Q: The target is a macro domain-containing protein from Chloroflexota: MFLITTNATLKRNGALVMGRGIARQARDRFPGLDAALGKQILTVCGDQGVYSLLVSPRWPKARLGAFQVKRHYSQPASLELIRHSTAALCIWCADHPDAQVALNFPGIGNGRLCREVVLPIVMQLPNQVTIWEYPPAGREKRQ

The starting nanobody, numbered sequentially along its chain, is: DVQLQASGGGSVQAGGSLRLSCVASQNISRFAFMGWYRQVPGSQRERVALIAQDLISYAGSVEGRFTISRDNAKNSIYLQMNNLKPEDSAVYYCRALKKDSYWGQGTQVTVSS

The two are predicted to dock like this:
Amino acid sequence: MFLITTNATLKRNGALVMGRGIARQARDRFPGLDAALGKQILTVCGDQGVYSLLVSPRWPKARLGAFQVKRHYSQPASLELIRHSTAALCIWCADHPDAQVALNFPGIGNGRLCREVVLPIVMQLPNQVTIWEYPPAGREKRQ
Amino acid sequence: DVQLQASGGGSVQAGGSLRLSCVASQNISRFAFMGWYRQVPGSQRERVALIAQDLISYAGSVEGRFTISRDNAKNSIYLQMNNLKPEDSAVYYCRALKKDSYWGQGTQVTVSS
Repeated sequence: MFLITTNATLKRNGALVMGRGIARQARDRFPGLDAALGKQILTVCGDQGVYSLLVSPRWPKARLGAFQVKRHYSQPASLELIRHSTAALCIWCADHPDAQVALNFPGIGNGRLCREVVLPIVMQLPNQVTIWEYPPAGREKRQ
Repeated sequence: DVQLQASGGGSVQAGGSLRLSCVASQNISRFAFMGWYRQVPGSQRERVALIAQDLISYAGSVEGRFTISRDNAKNSIYLQMNNLKPEDSAVYYCRALKKDSYWGQGTQVTVSS
């Protein structure tokens, strides 16, 4: 499963705001992804803005998901949300022990968090999760 | 290294209750999750209940009957098992995750008709 780091902000048409970083790359590659994620967010949490982890409703046939790092696209990433999303991913992995998961290092790019404060949280993830980092944001991290 | 000590198994009649305990040798707040698995001979271990931060997950077959809880001061988790059925008979294992998984030795639960 490939996880994109996301917010919970919906446009007036119900689509998720995916204007920057890995979220923008995913939106551009998969037409209609922003509308599909927006619909899932409304179903899971309404307008409360906390979903933590979304897996495609077509799993395992569709292998894309969302890892929440913030509520609003214009705010910094939240360590509290990253902790909660990490816990949700740990539980999901326990239920899917044979799944391979790729996660971009959360919250350090457009989320503006220091790598040093996020690292202790994500180091708790099981070995079936590969955490990677693009060169402009820092070093690649293996699990 | 992490040591997990499970206890509280035993024999009960159907409809009875048991409470399992698991004590860790480390501060349990440092684990990504803790939980309970069970195994009958010839089968794979199956998830019963997990606790991670404020998230709790149960297997469908035990939801509403079993309750997982945590006591950080005692470095322990518990499984309260109510309305036990013969199909709940298994060895129950405590699990903790801190990047790698750690397992307790297991405790036998036997439920008779």

A: All structures and binding outcomes here are computed predictions, not laboratory measurements.

Q: Is A32S+Q53N+D100G in the binder deleterious to binding?

A: Yes, it is predicted to be severely deleterious. Originally, binder A32 in CDR1 rests against target Q124, binder Q53 in CDR2 lies on target A87, and binder D100 in CDR3 hydrogen-bonds to target N127. The variant has no reliable bound position. Glycine has no side chain to hydrogen-bond with, which may contribute, but no single replacement can be blamed. The starting sequence remains the working design.

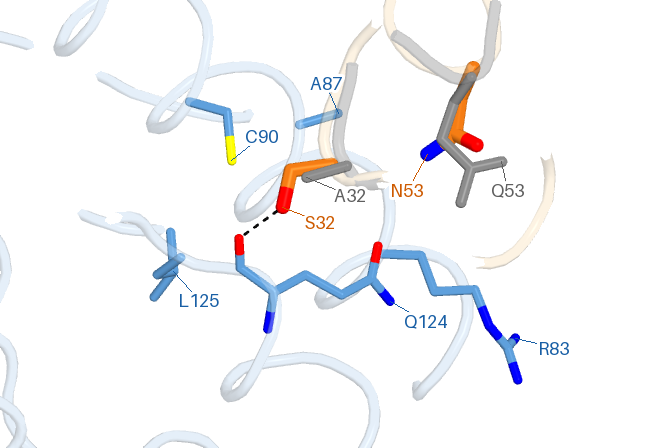
Binder replacements A32S+Q53N are shown with old side chains in gray, new ones in orange, and target residues, including A87 and Q124, in blue. In every panel, a dashed line is a polar contact in that particular model; some don't hold up in repeat predictions, and the text doesn't count them.

Q: Is binding impaired by A32S+Q53N+S101D?

A: Yes, predicted binding is greatly impaired. Binder D100 stays this time, and its CDR3 neighbor S101 has no stable target contact to lose, yet the nanobody again cannot be placed with confidence. Removing D100 is therefore not required for such a decline.

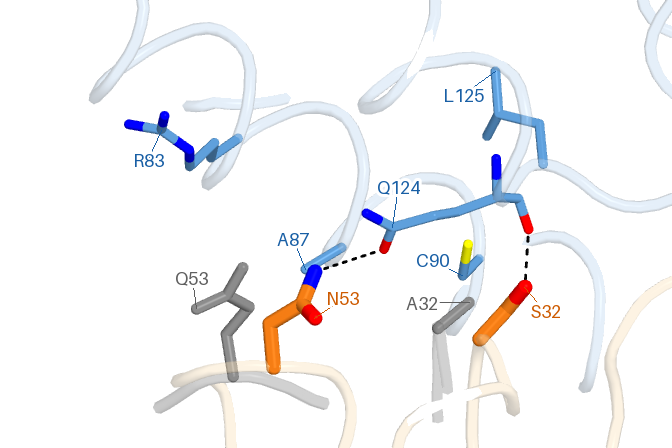
Binder replacements A32S+Q53N appear with target R83, A87, C90, Q124 and L125.

Q: Can you describe the binding consequence of Q53N+S101D?

A: Decline, and the predicted drop is large. Even with binder A32 intact, no dependable complex emerges. Every round so far shares Q53N, which suggests that shortening the side chain lying on target A87 is costly in the starting background, though none of them tests it alone.

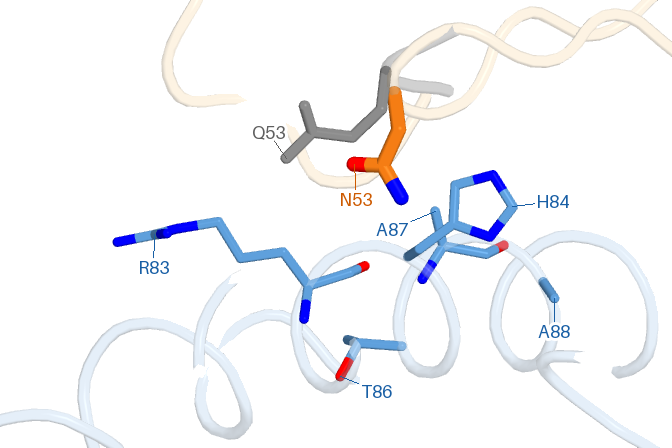
Binder Q53N is laid onto the earlier design's pose beside target R83, H84 and A87.

Q: Is F33Y+Q53N+L97N a good idea or a bad idea for binding?

A: A good idea: predicted affinity rises, and this becomes the working design. In CDR1, binder Y33 covers target C90 and A94 as phenylalanine does, keeping the ring and adding a hydroxyl. Binder N53 only grazes target R83 and A87. In CDR3, binder L97's packing against target P126 gives way to N97's light touch on target Q124 and P126. These looser contacts do not explain the gain, and the credit cannot be divided, but N53 is evidently acceptable in this company.

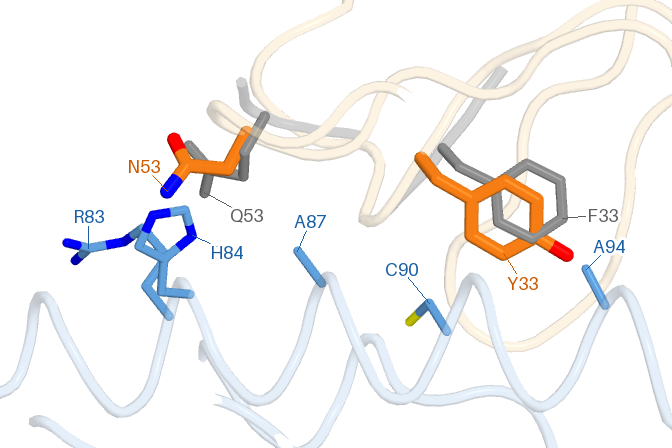
Binder replacements F33Y+Q53N appear with target R83, A87, C90 and A94.

Q: How does N53I rate: helps, hurts, or neutral?

A: It helps predicted binding and is carried forward. Where asparagine only skims the surface, binder I53 nestles against target R83, T86, A87 and Q124. Its branched hydrocarbon plausibly suits the alanine and the nonpolar parts of the other side chains. Elsewhere, binder A32 gains contact with target P126, and binder K98 hydrogen-bonds to the backbone of target M123 and L125.

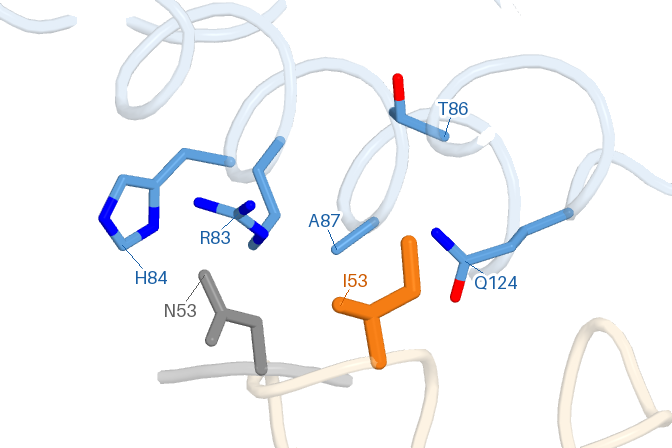
Binder N53I is shown among target R83, T86, A87 and Q124.

Q: What happens to binding if we go with I53N+S101D?

A: It is predicted to improve, and both replacements enter the working design. Binder N53 goes back to brushing target R83 and A87, binder S57 leaves target I91, and binder K98 loses its bonds to the target backbone. In exchange, binder L50 and R95 settle against target A94, and binder N97 against target P126.

This design differs from the fourth round's only by S101D, so that replacement accounts for the gain between those two. Neither serine nor aspartate there holds a lasting target contact, so the effect may be indirect, perhaps through the shape of CDR3.

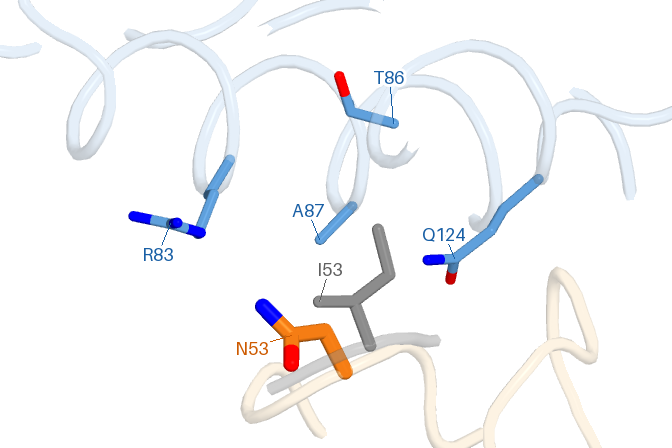
Binder I53N is shown beside target R83, T86, A87 and Q124.

Q: Is N97M deleterious to binding?

A: Yes, strongly so in the prediction, and N97 stays. Binder M97 still lies against target P126, but binder A32 loses that proline, and binder L50 and R95 lose their packing on target A94. A longer, nonpolar side chain may keep its own contact while unseating its neighbors.

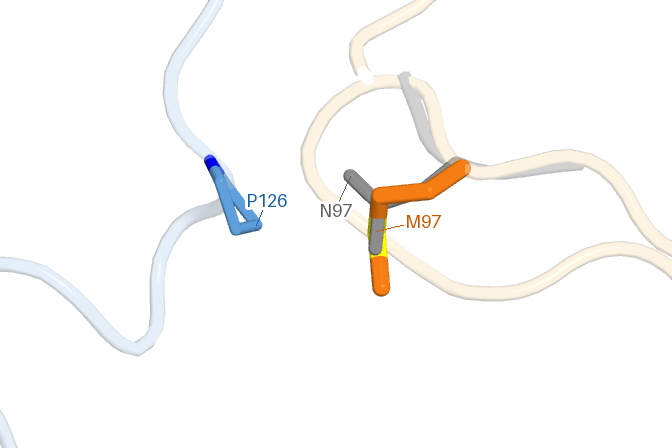
Binder N97M is shown next to target P126.

Q: Is binding impaired by R30Y+Y33N+N53R?

A: Yes, modelled binding is badly impaired, and the set is dropped. Binder position 30 in CDR1 loses its faint contact with target Q124. Binder N33 scarcely reaches target C90, whereas tyrosine covers both C90 and A94. Binder R53 packs against target R83 and A87 and forms a salt bridge with target E80, but also brings its positive charge close to that of R83. Binder R95 lets go of target A94, while new contacts form around target M123 and Q124. The missing ring and charge repulsion are plausible causes, though neither is isolated.

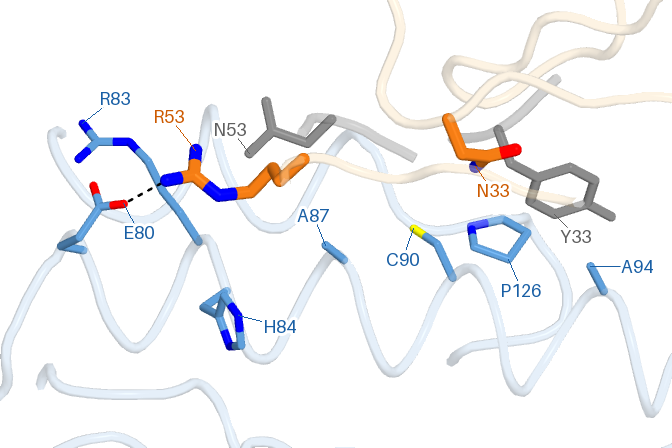
Binder replacements Y33N+N53R appear with target E80, R83, A87, C90 and A94.

Q: What is the binding consequence of S29I+Y33E+A52P?

A: Decline, predicted to be steep. In the working design, which stands, binder S29 grazes target Q124, binder Y33 covers target C90 and A94, and binder A52 fits against target A87 and I91. The variant finds no convincing placement. Glutamate brings charge to a nonpolar patch and proline may distort CDR2, but their effects cannot be separated.

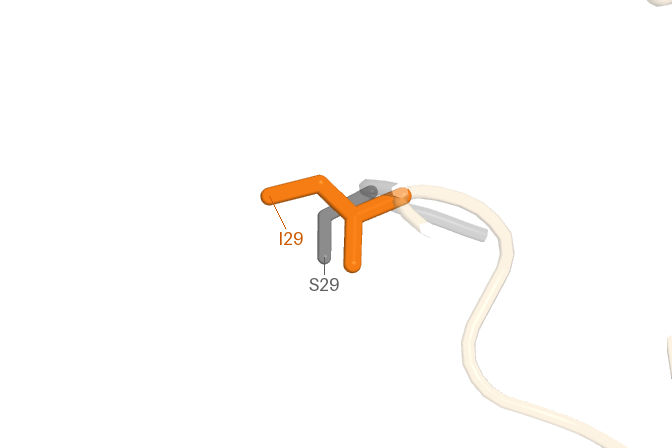
Binder S29I is laid onto the earlier design's pose, with no target residue near enough to draw.

Q: And Y33V+L50F: good idea or bad idea?

A: A bad idea: expected binding drops sharply, so neither is kept. Binder Y33 and L50, the latter in CDR2, both meet target A94, and L50 also contacts target I91. With the replacements, the bound arrangement becomes uncertain. Valine may be too short to stand in for the ring, or phenylalanine too bulky for the leucine's place.

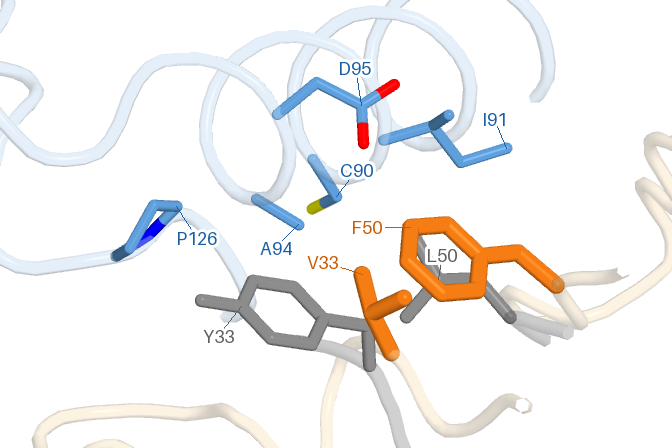
Binder replacements Y33V+L50F appear with target C90, I91, A94 and D95.

Q: Does R30I help, hurt, or come out neutral?

A: It hurts predicted binding a great deal, so R30 stays. Binder R30 only brushes target Q124, and isoleucine makes no consistent contact. Farther away, binder R95 loses its packing on target A94, binder N97 slips off target P126, and binder K99 loses its hydrogen bond to the backbone of target M123. The small local change does not explain these wider losses.

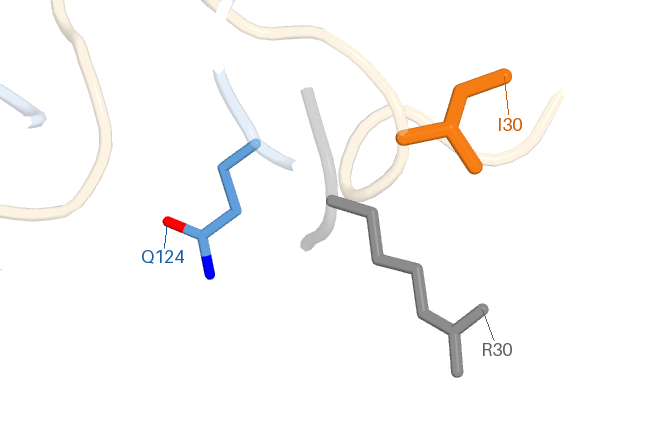
Binder R30I is shown near target Q124.

Q: What happens to binding with L50D?

A: It gets much weaker in the prediction, and leucine is retained. Binder D50 still touches target I91 but no longer reaches A94. Binder Y33 gains target I91 and binder A32 shifts from target P126 to Q124, while binder R47 and N97 lose their packing on target D95 and P126, respectively. Burying a carboxylate against this nonpolar helix face is probably costly.

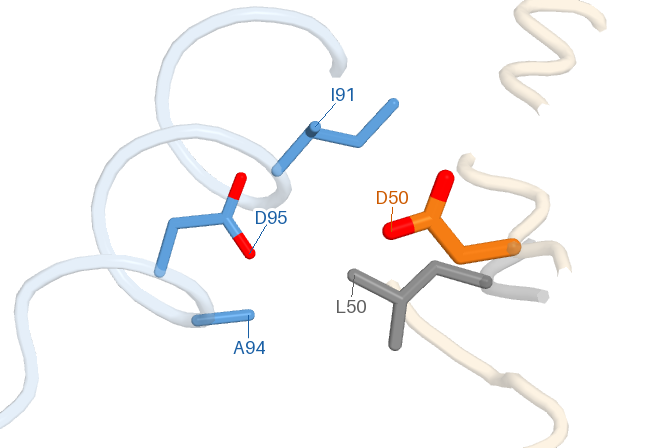
Binder L50D is shown beside target I91, A94 and D95.

Q: Is K99I deleterious to binding?

A: Yes, it is predicted to be deleterious, though less so than L50D, and it is not adopted. Binder K99 in CDR3 hydrogen-bonds to the backbone of target M123 and L125, and both packs against target N127 and pairs with it backbone to backbone. Isoleucine keeps only a glancing contact with N127, and binder D100 loses its bond to that residue. New contacts, including one from binder K98 to the backbone of target M123, do not compensate. Lysine's long reach and amino group likely suit the exposed backbone oxygens here.

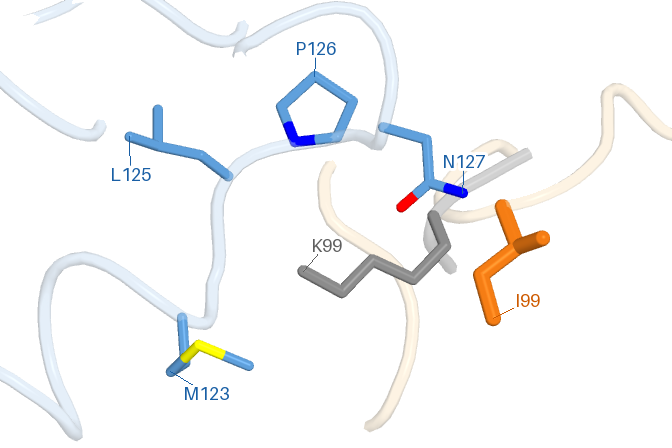
Binder K99I is shown with target M123, L125, P126 and N127.

Q: Is binding impaired by K98S?

A: Yes, computed binding is heavily impaired, so lysine stays. Binder K98 in CDR3 has no persistent target contact in the working design, while serine lightly touches target Q124 through N127. Despite some gains elsewhere, binder A32 loses target P126, binder L50 loses target A94, and binder R95 loses its hydrogen bond to that alanine's backbone. The lysine may help position the loop, but its own contacts offer no explanation.

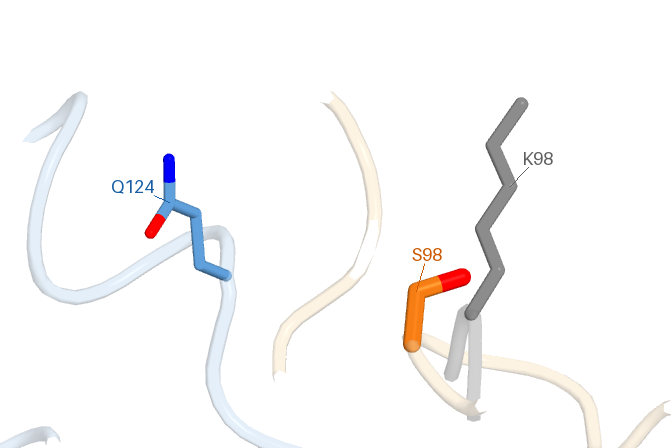
Binder K98S is shown near target Q124.

Q: What verdict describes the binding consequence of Y33D?

A: Decline, and a large one by prediction. With aspartate in place of the binder ring that covers target C90 and A94, no trustworthy complex remains, and the working design is unchanged. This round isolates position 33. Together with the combinations carrying asparagine, glutamate or valine there, it suggests that this patch needs a broad aromatic surface.

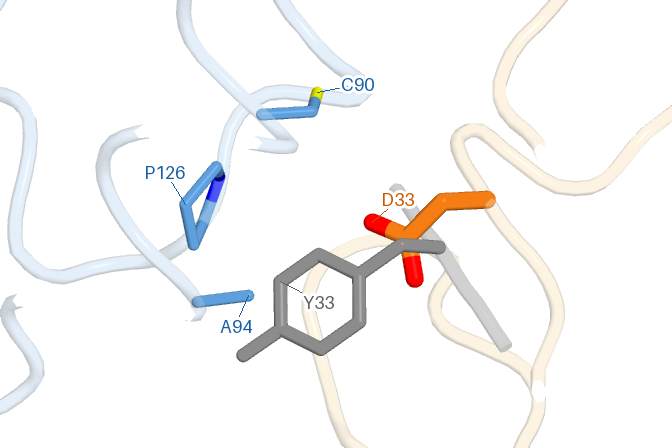
Binder Y33D is shown with target C90, A94 and P126.

Q: Which design comes out best overall?

A: The one carrying F33Y+Q53N+L97N+S101D. It is predicted to bind far better than the starting nanobody, and its interface is modelled with confidence.

Its sequence is: DVQLQASGGGSVQAGGSLRLSCVASQNISRFAYMGWYRQVPGSQRERVALIANDLISYAGSVEGRFTISRDNAKNSIYLQMNNLKPEDSAVYYCRANKKDDYWGQGTQVTVSS

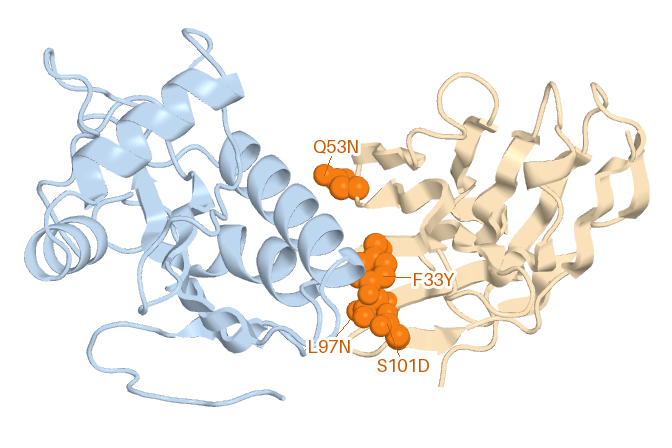
The whole final complex shows the target in pale blue and the binder in pale orange, with side chains that differ from the start as orange spheres.

Q: What does this target want from a binder?

A: The predictions favor nonpolar cover for the target helix face running from A87 to A94. The binder supplies it with an aromatic ring at 33, leucines at 50 and 55, and a small alanine at 52. At the edge of that patch, binder R95 hydrogen-bonds to the backbone of target A94, and binder framework residue R47 forms a salt bridge with target D95. Binder R47, L55 and R95 are never varied, so their roles rest on modelled contacts alone.

Along target M123 to N127, the predictions favor hydrogen bonding from a lysine at binder 99 and an aspartate at 100, with compact binder A32 and N97 against target P126. They also favor binder R30, K98 and D101, despite little or no direct contact. Binder position 53 depends on context: isoleucine beats asparagine in a direct comparison, but is untested alongside D101.

The changes to avoid in the binder, as modelled, are acidic side chains at 33 or 50, loss of the ring at 33, methionine at 97, and trading the basic residues at 30, 98 or 99 for the uncharged ones tried here.